Biochemist: A lone tryptophan marks this site on the PRD domain of CsiE, a stationary phase-inducible protein from Escherichia coli.

The target is: QRDRQLRQSIKRLVNHFRELGNVRFYDEQGLCDQLYTHLAQALNRSLFAIGIDNTLPEEFARLYPRLVRTTRAALAGFESEYGVHLSDEESGLVAVIFGAWLMQENDL

The starting minibinder is: MSKEELKRQSRFGRALVLILLMSIDLKDNSEAILKIIEDFANKFPEDVKALLYEFYDSVKGLSGEEIIDSLFKALLKYFKEMKKKLPNKFD

Co-folded model of the target and the binder:
């Protein structure tokens, strides 16, 4: 039941990202599976106030600033649904996931 | 770069993301991180497997924190290369 709710929340997140970014994902199921695993962990870290210490999100934002901003915007609904605010480090990792899956287009 | 090489690099990039996310809470356990890398390498086709074992060899002997830092650097290098090859992708 909770598992089903999280998967539906992630489908909404991906849909929102697609609308905001005007993009398509070649392997949307794989993306949803990865987001599920990561966001379950991220929610758990948020519950226990555990941070992650990394510089990847700042450097990634310099390469893909629109992707990072779009990810933060798409996450707003997810954050509201769970009553959390994901750190820039956590949000940045979500953007990295979206970025990696965007590179998987069939037309590459 | 050929279309096939671009697809190979994309699979490698996603593998790095998966490995990083499974490893990020394992700063004090290099053996666990190395096992994750090895397990992923064994699941991939020979071309990506070779890249993952190359990475494994480059970080074998480092602390868990150093391996995670190397994963961040490898992933950033991957995205820098993809930006050069697909400069208008999303951004």
């Amino acid at each position: 039941q909770r598992d089903r709710q999280l998967r539906q929340s992630i489908k909404r997140l991906v849909n929102h990202f697609r609308e905001l970014g005007n993009v398509r994902f070649y392997d949307e199921q794989g993306l949803c599976d990865q987001l599920y695993t990561h966001l379950a962990q991220a929610l758990n870290r948020s519950l226990f106030a555990i941070g992650i210490d990394n510089t990847l999100p700042e450097e990634f934002a310099r390469l893909y600033p629109r992707l990072v901003r779009t990810t933060r915007a798409a996450l707003a609904g997810f954050e509201s649904e769970y009553g959390v605010h994901l750190s820039d480090e956590e949000s940045g990792l979500v953007a990295v996931i979206f970025g990696a899956w965007l590179m998987q287009e069939n037309d590459l | 770069m050929s279309k096939e090489e671009l697809k190979r690099q994309s699979r490698f990039g996603r593998a790095l993301v998966l490995i990083l996310l499974m490893s990020i809470d394992l700063k004090d356990n290099s053996e666990a991180i190395l096992k994750i890398i090895e397990d992923f390498a064994n699941k991939f086709p020979e071309d990506v497997k070779a890249l993952l074992y190359e990475f494994y060899d480059s970080v074998k002997g480092l602390s868990g924190e150093e391996i995670i830092d190397s994963l961040f650097k490898a992933l950033l290098k991957y995205f820098k290369e993809m930006k050069k090859k697909l400069p208008n992708k999303f951004d």

Structural biologist: All structures and binding shifts here are computed, and none is confirmed by measurement. Each design changes the parent sequence, meaning the best binder so far.

Biochemist: Which binds more tightly, Phe72→His + Phe90→Ile + Asp91→Met or the parent sequence?

Structural biologist: The parent is predicted to, so it stays. His72 hydrogen-bonds to target Asn54, but Ile90 loses the ring's contacts with target Gly21 and Val23, and Met91 loses aspartate's hydrogen bonds to the target backbone. No single change can be blamed.

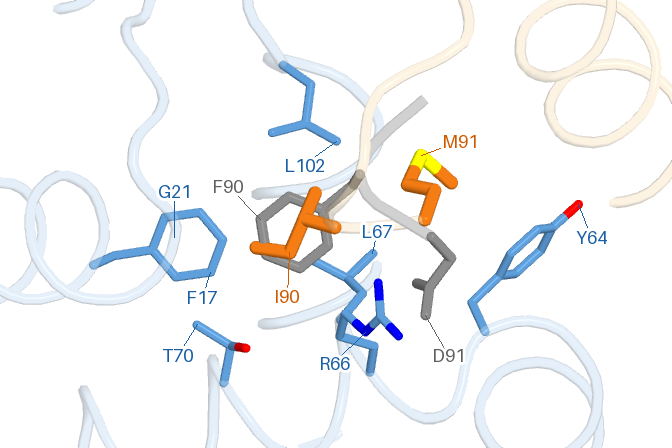
Phe90→Ile + Asp91→Met near target Phe17 and Leu67, with old side chains gray, new ones orange and target residues blue. Only one of the repeated predictions is pictured each time, with dashes for its possible hydrogen bonds; the text follows the consensus of the predictions, so the two can differ.

Biochemist: Leu21→Ile: good or bad for binding?

Structural biologist: Good: predicted affinity rises, and this becomes the parent. This first-helix position keeps target His38, trades Gln34 and Ile97 for Thr37 and Leu93, and adds a backbone hydrogen bond to Gln41. Branching nearer the backbone may fit this surface better.

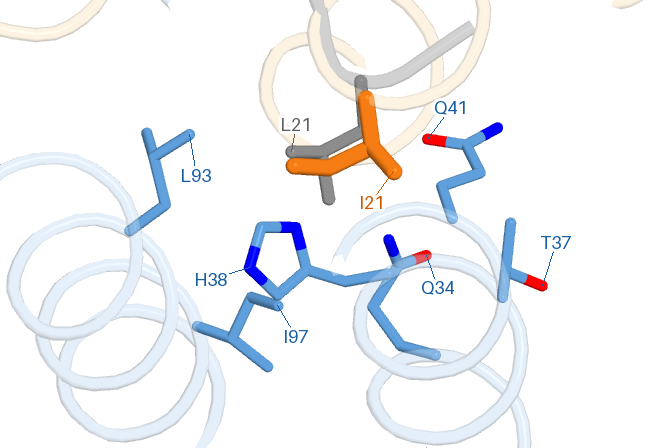
Leu21→Ile among target Thr37, His38, Gln41 and Leu93.

Biochemist: Does Met22→Thr leave binding unchanged?

Structural biologist: Essentially yes, as modelled, so the parent stays. Either side chain only grazes target Gln41, suggesting little depends on it.

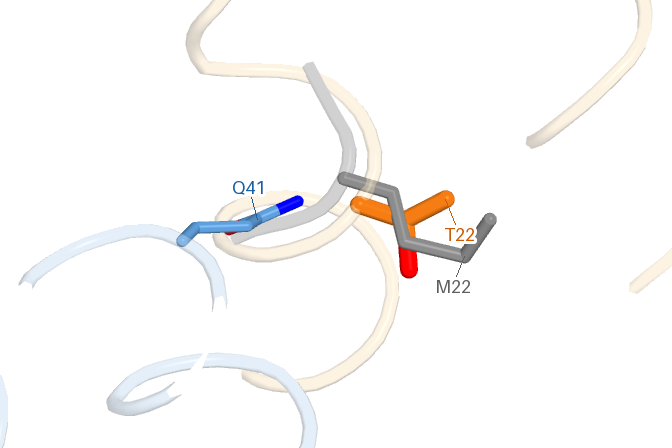
Met22→Thr beside target Gln41.

Biochemist: How does Leu76→Lys compare with the parent?

Structural biologist: Predicted binding is far weaker, so leucine stays. Both residues reach from the fourth helix to target Leu56 and Glu59, but lysine forms no salt bridge with that glutamate. Its charge is probably costly against the nonpolar Leu56.

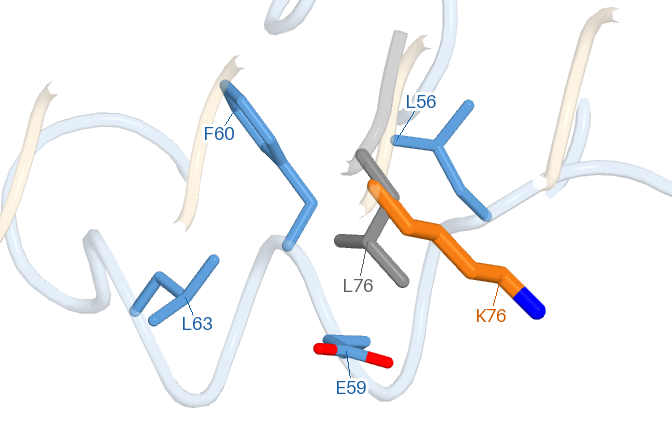
Leu76→Lys with target Leu56, Glu59, Phe60 and Leu63.

Biochemist: Is Leu86→Tyr + Phe90→Met + Asp91→Ser a good or bad idea?

Structural biologist: Neither; computed binding holds steady, and none is kept. In the binder's tail, Tyr86 meets target Leu108, Met90 shifts toward target Gly99 and Met103, and Ser91 makes a backbone hydrogen bond with target Arg66. The tail seems adaptable.

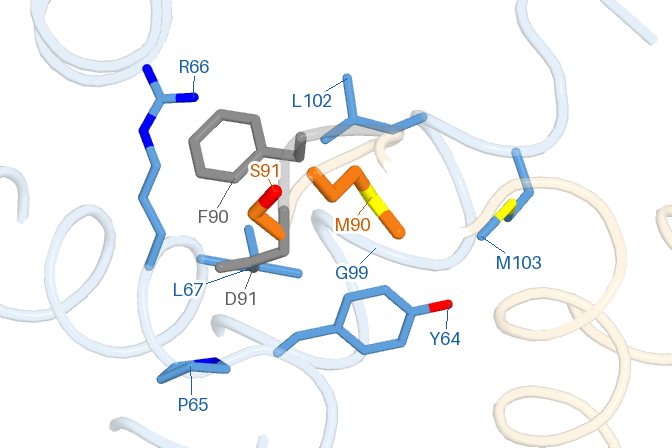
Phe90→Met + Asp91→Ser near target Arg66, Gly99 and Met103.

Biochemist: Is binding the same with Phe72→Asn?

Structural biologist: No, it is predicted to improve slightly, giving a new parent. This fourth-helix residue still touches target Leu56 and now hydrogen-bonds to Asn54, where the ring merely rested. A small amide plausibly suits that polar loop residue.

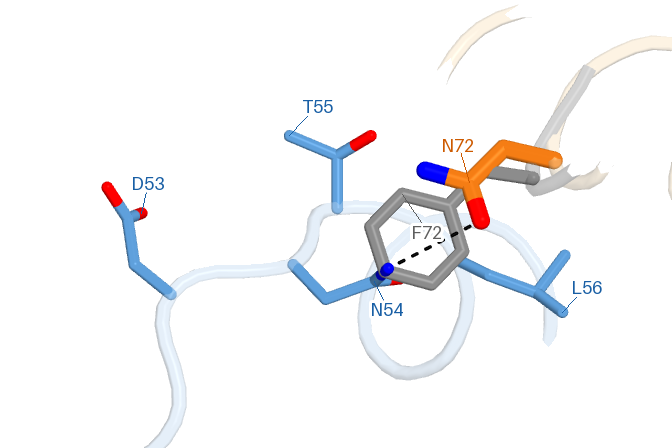
Phe72→Asn beside target Asn54 and Leu56.

Biochemist: Which is tighter, Leu6→Ile + Ser10→Ile + Phe44→Glu or the parent?

Structural biologist: The new design, by prediction, and all three changes carry forward. Ile6 retains contact with target Leu108. Ile10 gives up serine's hydrogen bond to the target backbone to lie against Met103, Gln104 and Glu105. Glu44 has no lasting target contact. The broader packing of Ile10 may help, but its effect is not isolated.

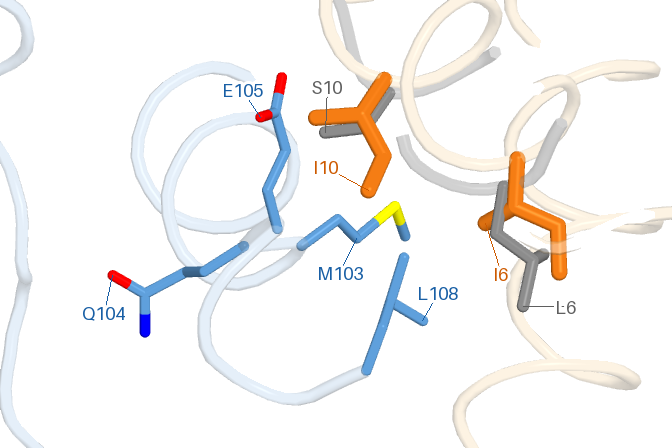
Leu6→Ile + Ser10→Ile near target Met103, Gln104, Glu105 and Leu108.

Biochemist: Lys89→Leu + Phe90→Met + Asp91→Ser: helpful or harmful?

Structural biologist: Neither in the model, so the parent stands. Leu89 reaches target Leu102, where lysine had no stable partner, while Met90 loses that same contact. These tail changes may offset each other.

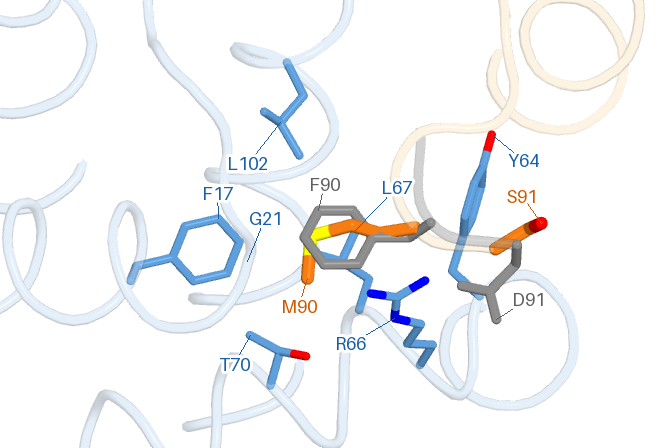
Phe90→Met + Asp91→Ser near target Phe17, Arg66 and Leu102.

Biochemist: Does Ile24→Gln + Phe90→Met + Asp91→Glu leave affinity where it is?

Structural biologist: Yes, predicted affinity is similar, and the parent remains. Gln24 hydrogen-bonds to target Asn54, Met90 covers much of the ring's patch, and Glu91 bonds backbone to backbone with target Arg66 and Leu67, perhaps substituting for aspartate's side chain.

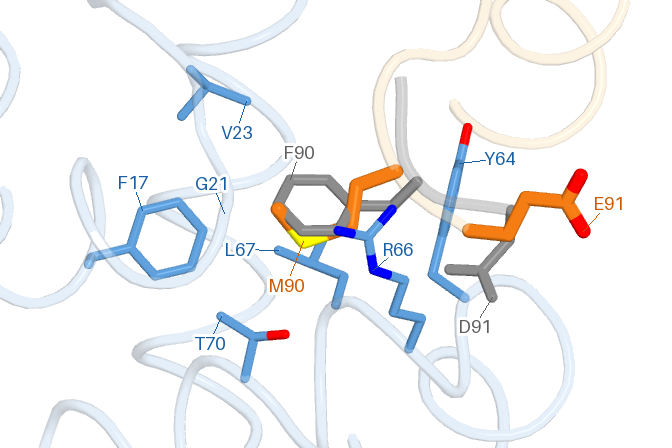
Phe90→Met + Asp91→Glu near target Phe17, Arg66 and Leu67.

Biochemist: Between Lys7→Arg and the parent, which binds better?

Structural biologist: They look equivalent computationally, so lysine stays. Both long, positive side chains lie along target Glu105 and Leu108, apparently doing the same job.

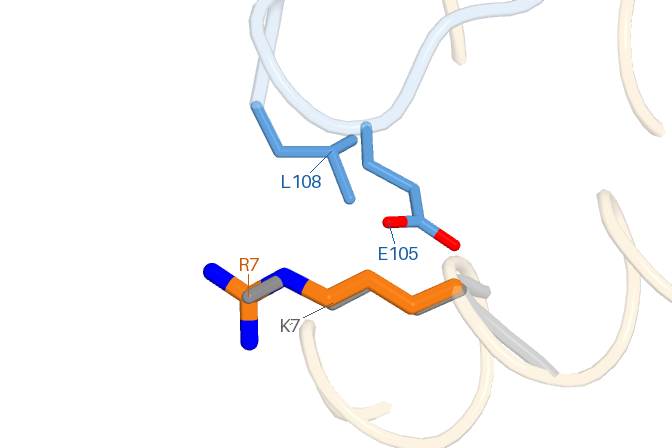
Lys7→Arg beside target Glu105 and Leu108.

Biochemist: Good idea or bad: Lys3→Phe + Arg11→Asn + Arg14→Ile?

Structural biologist: Neither; expected binding barely moves, and none carries forward. On the first helix, Phe3 only brushes the target, and Asn11 loses the salt bridge to target Glu105. Ile14 loses arginine's hydrogen bonds to the target backbone but still rests on Ala100 and the tryptophan, Trp101. The contacts don't explain why those losses are tolerated.

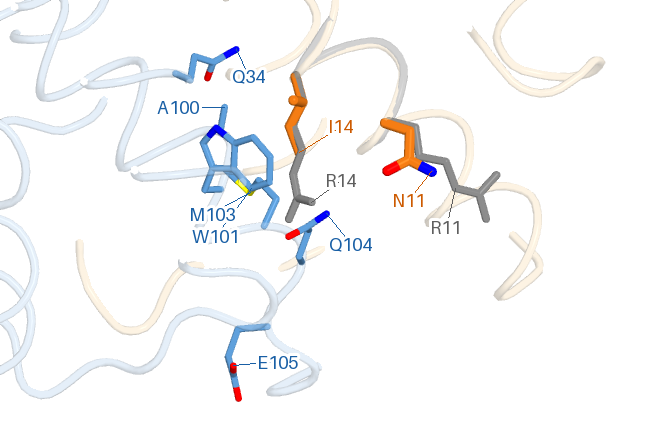
Arg11→Asn + Arg14→Ile near target Ala100, Trp101 and Glu105.

Biochemist: Does binding stay level with Asp25→Tyr?

Structural biologist: No, predicted binding drops, so aspartate stays. In the loop after the first helix, tyrosine hydrogen-bonds to target Arg45 and the Gly51 backbone, but the salt bridge to Arg45 is gone. A neutral ring seems a poor replacement for that charge pairing.

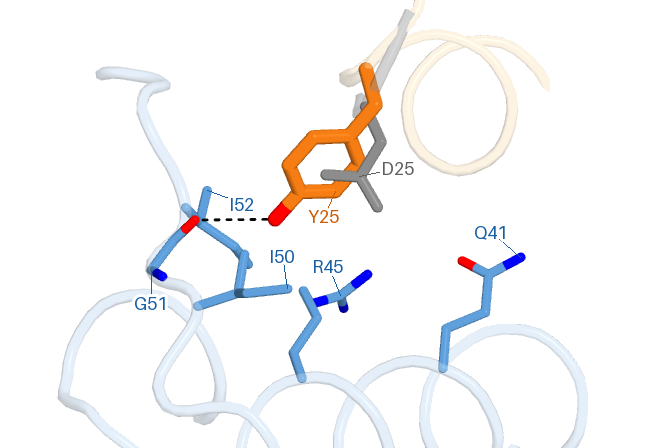
Asp25→Tyr beside target Arg45 and Gly51.

Biochemist: Compare Phe90→Met alone with the parent. Which holds on more tightly?

Structural biologist: Neither, by prediction, and phenylalanine is retained. Methionine loses target Leu102 but keeps the rest of the patch, including Phe17, Val23 and Leu67. An aromatic ring appears dispensable here.

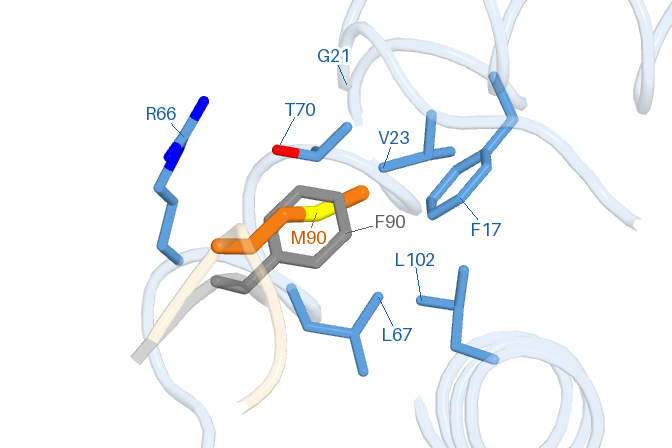
Phe90→Met among target Phe17, Val23, Leu67 and Leu102.

Biochemist: Does Lys7→Asn + Lys80→Leu + Phe90→Leu help or hurt?

Structural biologist: Modelled binding holds steady, leaving the parent in place. Asn7 lets go of target Glu105 and Leu108, Leu80 touches target Leu63 as lysine does, and Leu90 moves toward target Tyr64 and Met103. That neighboring nonpolar surface may serve equally well.

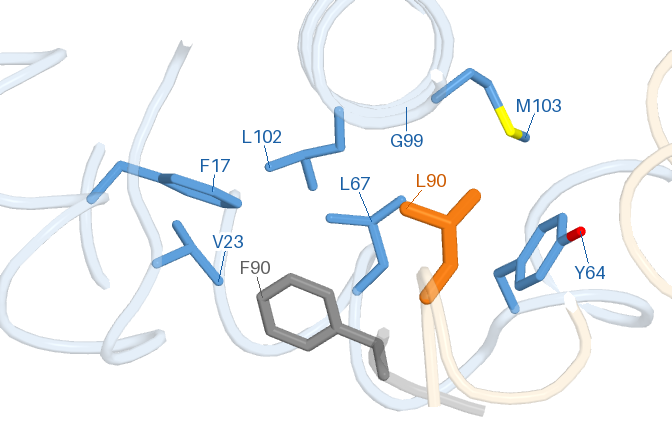
Phe90→Leu near target Tyr64, Leu67 and Met103.

Biochemist: Is binding unchanged with Ile24→Gln alone?

Structural biologist: Yes, roughly, in the prediction, so isoleucine stays. At the end of the first helix, glutamine exchanges target Ile52 for Leu93 and hydrogen-bonds to Asn54, which may balance the lost packing.

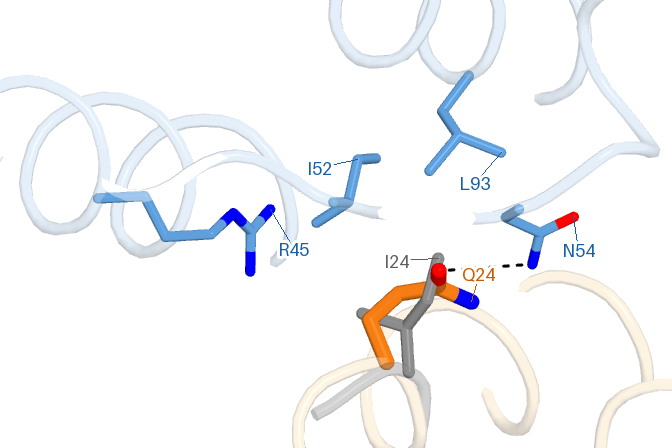
Ile24→Gln among target Ile52, Asn54 and Leu93.

Biochemist: Which has higher affinity, Asp91→Phe or the parent?

Structural biologist: They are predicted to be about equal, and the parent is kept. The ring abandons hydrogen bonds to the target's Arg66 and Leu67 backbone and settles against Tyr64, Leu102 and Met103. Nonpolar contact presumably compensates.

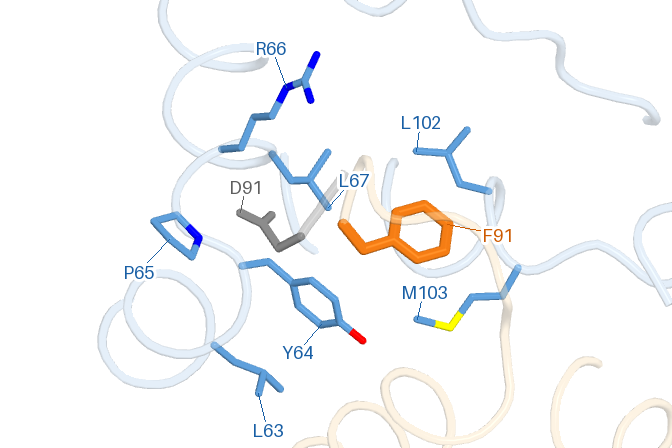
Asp91→Phe near target Tyr64, Arg66, Leu102 and Met103.

Biochemist: Which design is best overall?

Structural biologist: The one carrying Leu6→Ile + Ser10→Ile + Leu21→Ile + Phe44→Glu + Phe72→Asn. It is predicted to bind far better than the start, with a confidently modelled interface.

Its sequence is: MSKEEIKRQIRFGRALVLILIMSIDLKDNSEAILKIIEDFANKEPEDVKALLYEFYDSVKGLSGEEIIDSLNKALLKYFKEMKKKLPNKFD

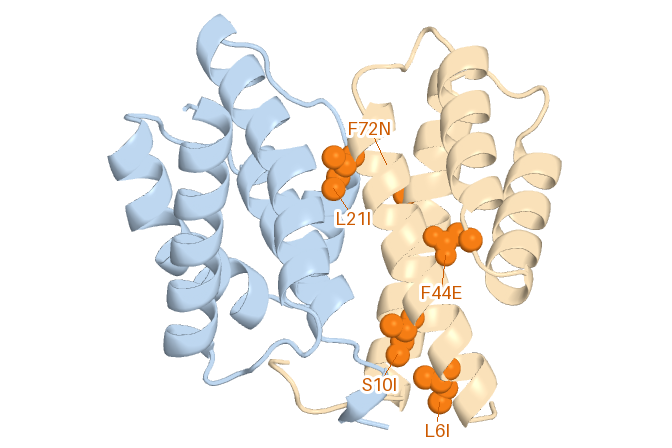
The final complex, with the target pale blue, the binder pale orange and side chains differing from the start as orange spheres.

Biochemist: What does this target want from a binder?

Structural biologist: The predictions favor nonpolar packing from two helices, supported by well-placed polar partners. On the binder's first helix, they prefer Ile21 against target Thr37 and His38. Ile6 and Ile10 are favored as a set with the loop residue Glu44. On the fourth helix, they favor nonpolar Leu76 and, slightly, an amide at 72 facing target Asn54. Binder Phe79 sits against target Phe60, Tyr64 and Val96, though no design tests it. Binder Asp25 supplies a negative charge for target Arg45.

The tail is more forgiving, accepting phenylalanine, methionine or leucine at binder position 90 and several chemistries at 91. The predictions argue against lysine at 76 above all, and also against tyrosine at 25 and the combination of His72, Ile90 and Met91.